Scientist: The target is a bacterial DUF669 domain-containing protein: MDNNNIERELDWDSEINKESEFTLLPEGDYNFTVVSFERARHQGSAKLPPCNKAIVKIKIDGGELGSTTIQHNLFLHTKCEGMLSEFFIAIGLKKHGEKLAMNWNAVQGKTGRCKVYIDTYTRNDGTEGQSNKIKRFLEPAQQSAPAAPSWKTGNKGGW

The starting minibinder is: NTYLTDEEFDQFLEEAVTAYLEALENGGEEAAEEAFDAYFDEARKYMNSEDLQDFQFFFWDLVN

Folding the sequences together gives this model.
């Protein structure tokens, strides 16, 4: 484990080995680890009333591509119960068909698989940014695969 | 800047759920996942980040 506090200039022939944890991963399926969670409050939006939420920090393991940490909201609301169930199933704390009393203290350190996409957003200054986000949580039996961009002709009846 | 109206959002969500469930019945989990991916990719063209988040959360609640 390296000490992040060592700061020095580099020589012209110095070896470099550091990679950014802000790597933008290609879309696809990845193994993840729950690093932590935080209890918070969703203040309400047009389609989802105010409710409690968990902000889960999820470290995505991209292997040779690097890693990234995603902050993902899980809303404690009946309209969002499906994603809660998928999350707890993915990390092995819930079985299909089981009623679960959620235990958020048990989620840290758990692992699972998820599907990741690239979200494009507009910053306050009008510039565009990109970040990895969770598309869905996957059941433990699904195999992790290197992410390849989804090849699509895009010709199905669009809007 | 062609974001969906609330009515169009609801219609799109209903169509996506229907397509997923039909694919699941006719072709199993792999076909259903392909249907979701197709609708998610289409949603990304017409939904901002907040609406896309709502779409995916409501979608997975409706099909489970």
């Amino acid at each position: 484990m390296d000490n992040n506090n060592i700061e020095r200039e580099l020589d012209w022939d110095s070896e470099i080995n550091k990679e950014s944890e802000f790597t933008l991963l290609p879309e696809g399926d990845y193994n993840f680890t729950v690093v932590s969670f935080e209890r918070a409050r969703h203040q309400g939006s047009a389609k989802l009333p105010p409710c409690n939420k968990a902000i889960v920090k999820i470290k995505i393991d991209g292997g040779e591509l690097g890693s990234t940490t995603i902050q993902h909201n899980l809303f404690l609301h009946t309209k969002c119960e499906g994603m809660l169930s998928e999350f707890f199933i993915a990390i092995g704390l819930k079985k299909h068909g089981e009623k679960l009393a959620m235990n958020w203290n048990a989620v840290q350190g758990k692992t699972g698989r998820c599907k990741v996409y690239i979200d494009t957003y507009t910053r306050n200054d009008g510039t565009e940014g990109q970040s990895n986000k969770i598309k869905r949580f996957l059941e433990p039996a699904q195999q992790s695969a290197p992410a390849a961009p989804s090849w699509k002709t895009g010709n199905k009846g669009g809007w | 800047n062609t974001y969906l109206t609330d009515e169009e959002f609801d219609q799109f969500l209903e169509e996506a759920v229907t397509a997923y469930l039909e694919a699941l019945e006719n072709g199993g989990e792999e076909a259903a996942e392909e249907a979701f991916d197709a609708y998610f990719d289409e949603a990304r063209k017409y939904m901002n980040s907040e609406d896309l988040q709502d779409f995916q959360f409501f979608f997975w609640d409706l099909v489970n």

All structures and binding effects here are computed, not measured.

What does R44V do in the binder's second helix?

Colleague: Predicted affinity decreases. R44 forms a salt bridge with target E27 and a hydrogen bond to the target's I118 backbone. Valine's side chain can make neither, though the mutant's placement is too uncertain to read its contacts.

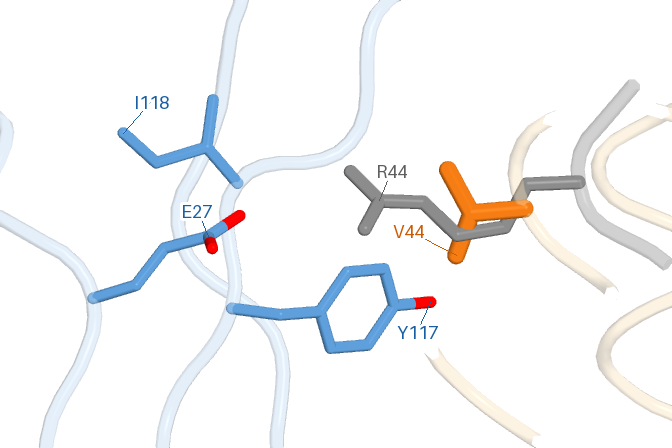
R44V near target E27, Y117 and I118, with the old side chain gray, the new one orange and target residues blue. Throughout, dashed lines are the polar contacts of just the one model drawn; the description keeps to bonds found in a majority of the models.

Scientist: And F40Y, in the same helix?

Colleague: Predicted binding is greatly reduced. F40 rests against target Y117 and K135. An added hydroxyl may be hard to accommodate there, but no reliable binding arrangement emerges to check this.

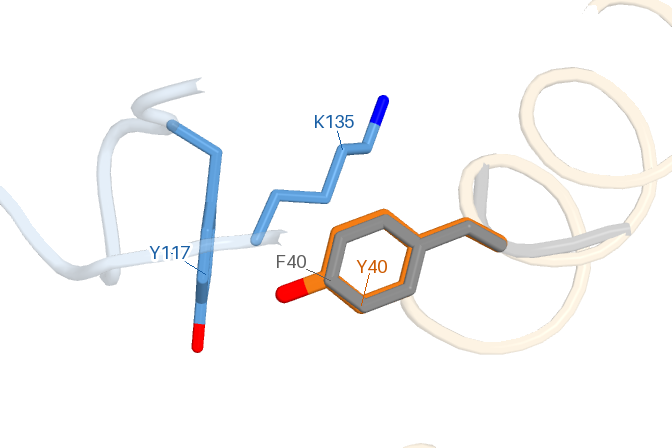
F40Y laid onto the parent's pose, beside target Y117 and K135.

Scientist: What about Q11M in the first helix?

Colleague: Predicted binding is essentially unchanged. Neither side chain keeps a consistent contact with the target. The starting design remains the parent.

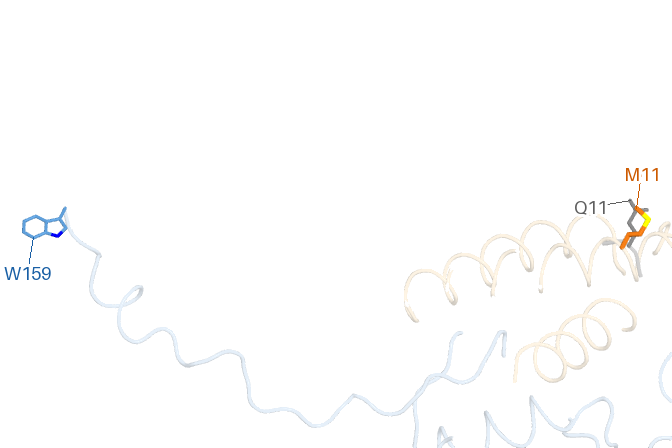
Q11M, shown with target W159.

Scientist: How does F57Q in the third helix fare?

Colleague: Predicted affinity increases, and this mutant becomes the parent. F57 lies against target H72, L74, F75, C80 and M83. Glutamine retains F75, C80 and M83 and hydrogen-bonds to the target's N73 backbone. Its amide probably satisfies a polar group that a phenyl ring cannot.

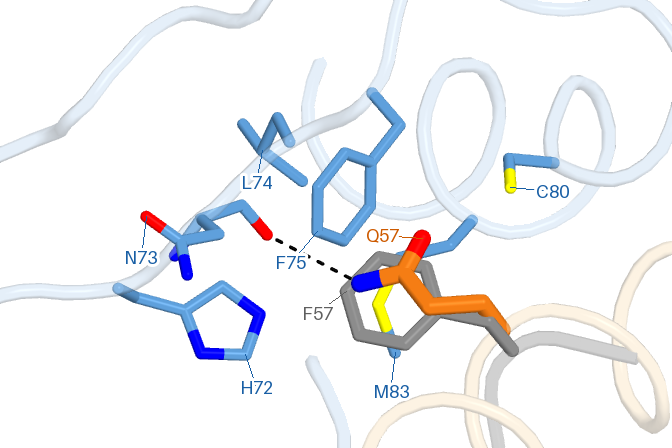
F57Q among target H72, N73, L74, F75, C80 and M83.

Scientist: What happens with F40L?

Colleague: There is a large decrease in predicted affinity. Leucine is hydrophobic too, but may lack the flat face that F40 offers target Y117 and K135. That is tentative, as the mutant cannot be placed reliably.

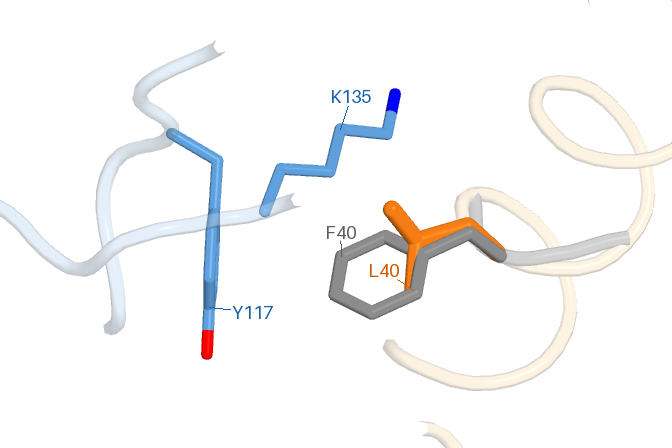
F40L laid onto the parent's pose, beside target Y117 and K135.

Scientist: And D54L, in the third helix?

Colleague: Predicted binding is improved, so we carry it forward. D54 only grazes target S45 and K47, whereas leucine nestles against K47, L48 and F75. Binder D51 also settles against K47, although binder D41 loses its salt bridge to target K135. Covering nonpolar surface, including lysine's hydrocarbon stem, likely explains the gain.

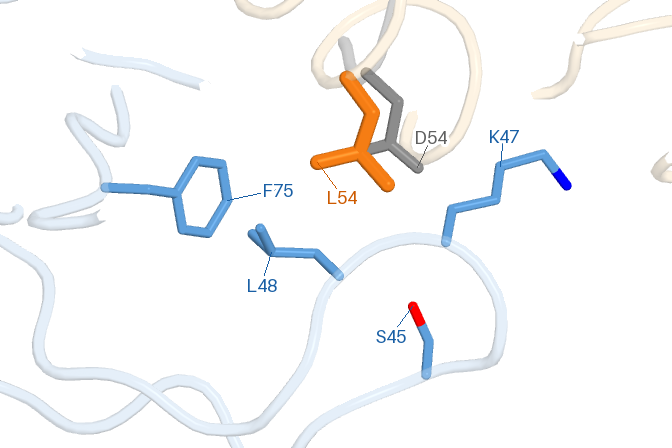
D54L with target S45, K47, L48 and F75.

Scientist: What does L24E do?

Colleague: It leaves predicted affinity about the same. This first-helix position has no lasting target contact with either residue, and the parent keeps leucine.

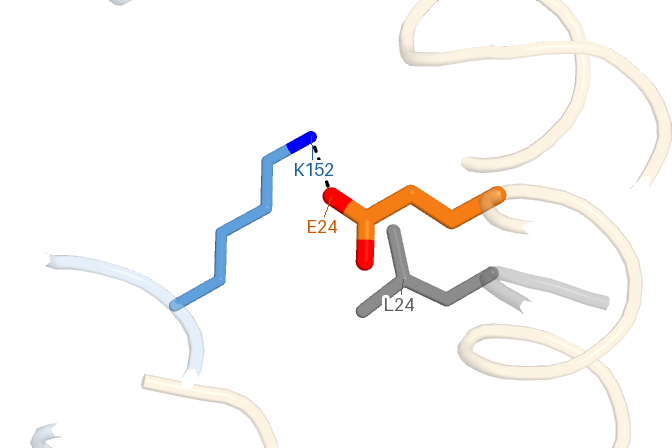
L24E, shown with target K152.

Scientist: How about R44W?

Colleague: Predicted affinity decreases sharply. Tryptophan leans on target Y117 and T120 and hydrogen-bonds to D119, but gives up arginine's links to E27 and the I118 backbone. The new contacts apparently do not compensate.

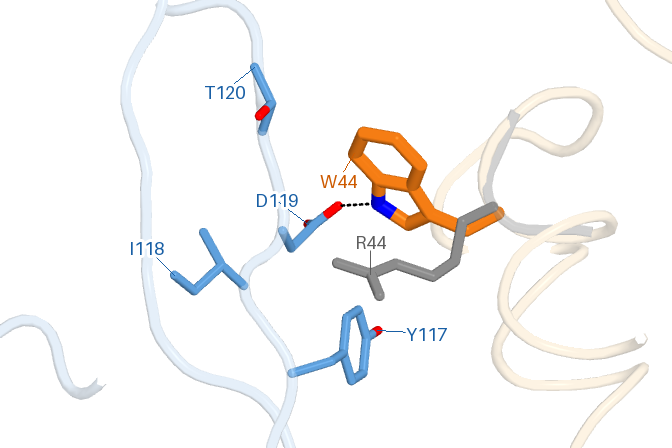
R44W near target Y117, I118, D119 and T120, with the old binder laid onto the new pose.

Scientist: And F58Y in the third helix?

Colleague: Predicted binding is reduced. F58 sits against target K47, L48, K79 and C80. Tyrosine trades packing against K47 for a hydrogen bond to its backbone, and binder D61 loses touch with C80. Close packing seems worth more here than the extra bond.

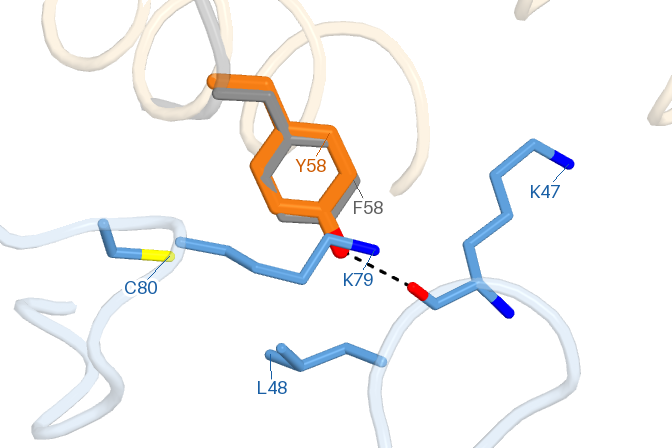
F58Y among target K47, L48, K79 and C80.

Scientist: What about E33D in the second helix?

Colleague: Predicted affinity holds level, so the parent stays. The shorter acid keeps the salt bridge to target R136. Binder F36 gains contact with R136 and binder D41 regains its bridge to target K135, without evident benefit.

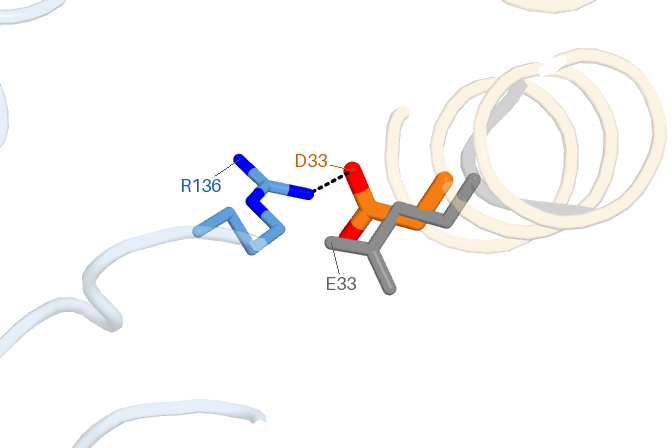
E33D beside target R136.

Scientist: What does F40Y do in the current parent?

Colleague: Again, predicted binding is greatly reduced. This time tyrosine is seen against target Y117 and K135, just like phenylalanine, so the contacts do not explain the loss. Burying the hydroxyl could be costly.

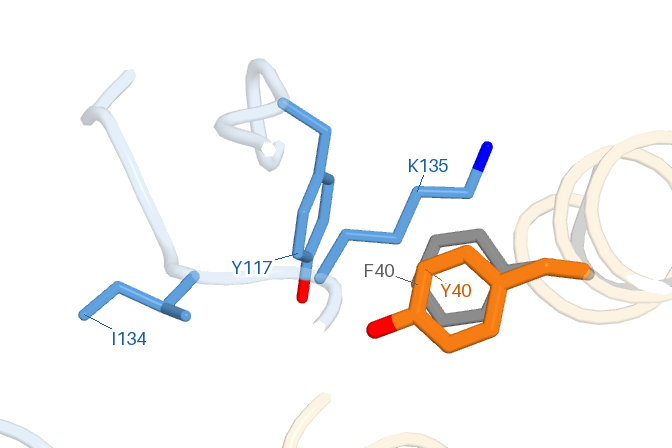
F40Y with target Y117, I134 and K135.

Scientist: And F58L?

Colleague: Predicted affinity decreases. Of the target residues around F58, leucine keeps K79 but loses K47, L48 and C80. It looks too small to span the patch.

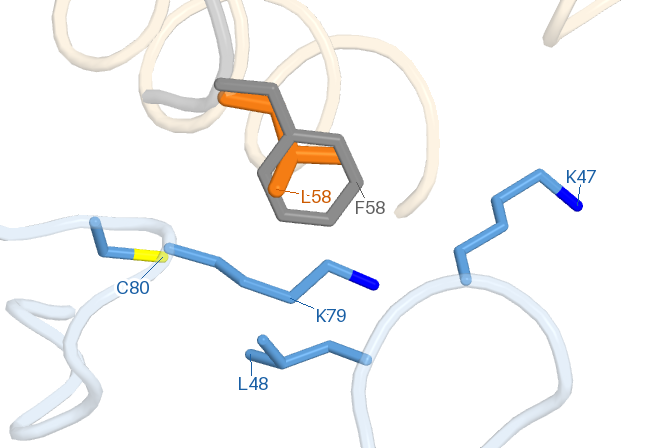
F58L among target K47, L48, K79 and C80.

Scientist: How does F9W in the first helix fare?

Colleague: This substitution reduces predicted binding. Both rings touch target K47, but with tryptophan, binder D51 loses its packing and salt bridge with that lysine. The larger ring may disturb how K47 is held.

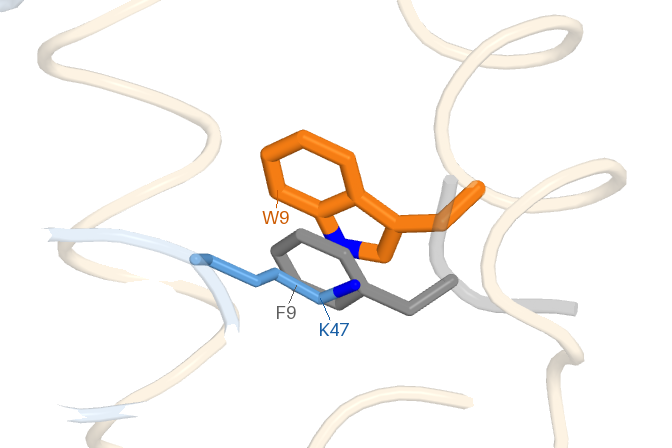
F9W beside target K47.

Scientist: What happens with E33K?

Colleague: Predicted affinity increases, making this the new parent. The salt bridge to target R136 gives way to lysine lying along that arginine, despite their like charges. Binder F36 gains contact with R136, and binder D37 meets target K115 while losing its bridge to K135. Binder L54 loses target F75, and binder E29 nears the similarly charged target E139. These mixed changes offer no clear explanation, though lysine may suit the acidic neighborhood of E139.

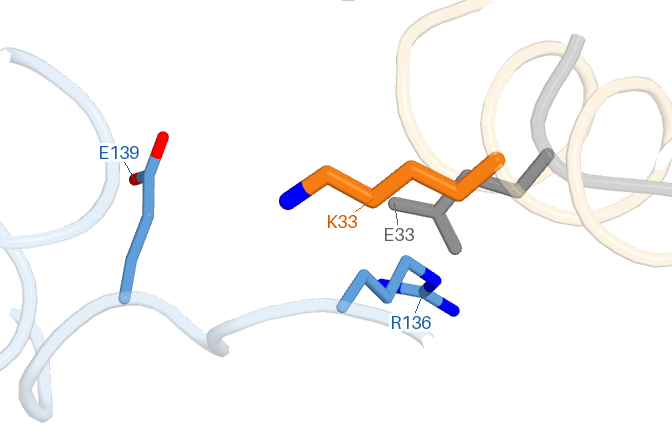
E33K with target R136 and E139.

Scientist: And R44Q?

Colleague: Predicted binding is about unchanged, and the parent keeps arginine. Glutamine preserves contact with target Y117 and the hydrogen bond to the I118 backbone. It loses the E27 salt bridge but also removes a positive charge near target K135. Alongside valine and tryptophan, this suggests the backbone bond matters more than the charge.

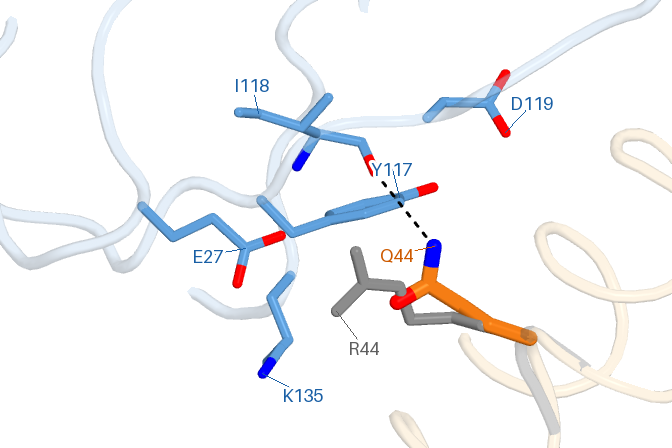
R44Q with target E27, Y117, I118, D119 and K135.

Scientist: What about F58W?

Colleague: Predicted affinity decreases. Tryptophan reaches target K47 and K79 but loses L48 and C80. Like tyrosine and leucine, it seems to fit this patch less closely than phenylalanine.

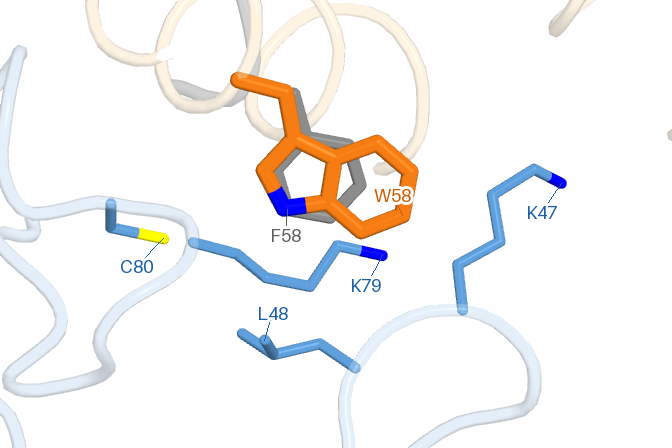
F58W among target K47, L48, K79 and C80.

Scientist: How does Q53R in the third helix do?

Colleague: Predicted binding is strongly reduced. Q53 hydrogen-bonds to target N73 and fits against N73 and F75. Arginine merely brushes those residues and target K133. Its length, and its positive charge near a lysine, probably keep it from settling in.

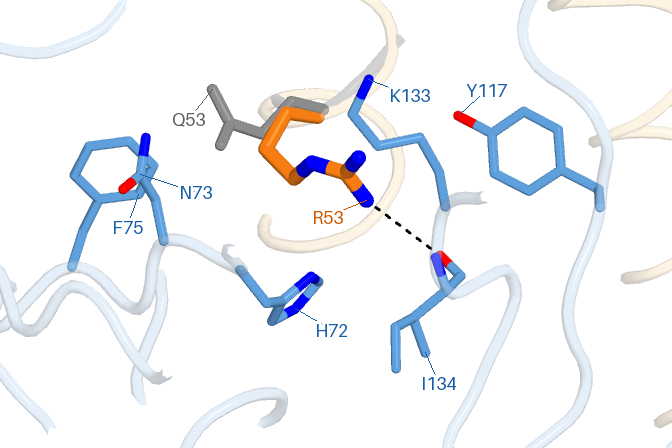
Q53R with target H72, N73, F75 and K133.

Scientist: And D61S, in the same helix?

Colleague: Predicted binding is improved, and the substitution is kept. D61 touches target K79 and hydrogen-bonds to the backbone of E81 and G82. Serine bonds to the backbone of K79 as well as those residues. Binder W60 gains contact with target G82, while binder N64 loses its hydrogen bond to target E86. A small, neutral hydroxyl likely suits the start of this target helix, next to acidic E81.

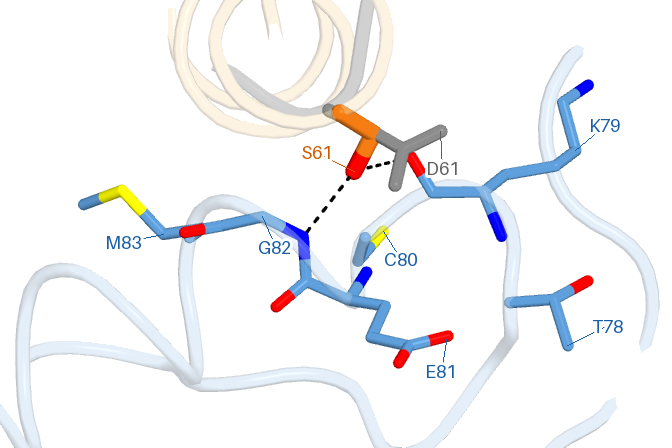
D61S with target K79, C80, E81 and G82.

Scientist: Which design comes out best overall?

Colleague: The one carrying E33K+D54L+F57Q+D61S. Its predicted affinity is far higher than the starting design's, and its interface is modelled with confidence. There, binder K33 also forms a salt bridge with target E139.

Its sequence is: NTYLTDEEFDQFLEEAVTAYLEALENGGEEAAKEAFDAYFDEARKYMNSEDLQLFQQFFWSLVN

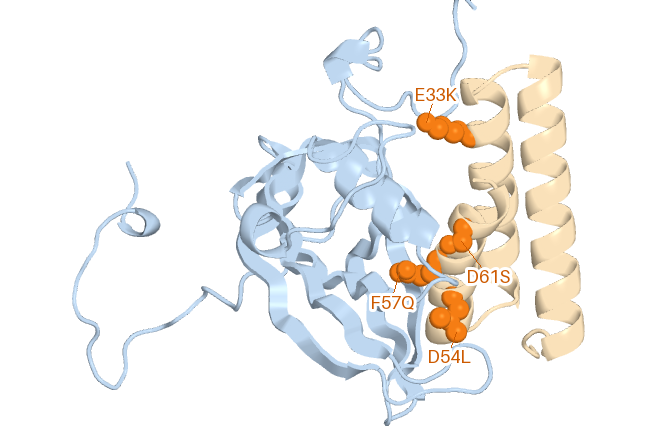
The final complex, with the target pale blue, the binder pale orange and side chains that differ from the start as orange spheres.

Scientist: So what does this target want from a binder?

Colleague: The predictions favor closely fitting nonpolar side chains combined with hydrogen bonds to the target's backbone. Phenylalanine is preferred at binder position 40, against target Y117 and K135, and at 58, against target K47, L48, K79 and C80. Binder F9 and L54 help enclose target K47.

Among the binder's polar positions, they favor glutamine at 53 and 57 for target N73, serine at 61 for the backbone from K79 to G82, and arginine or glutamine at 44 for the I118 backbone. Lysine is favored over an acid at 33, for less certain reasons. Positions 11 and 24 tolerate the changes tried.

They argue against tyrosine or leucine at 40 and 58, tryptophan at 9, 44 or 58, valine at 44 and arginine at 53.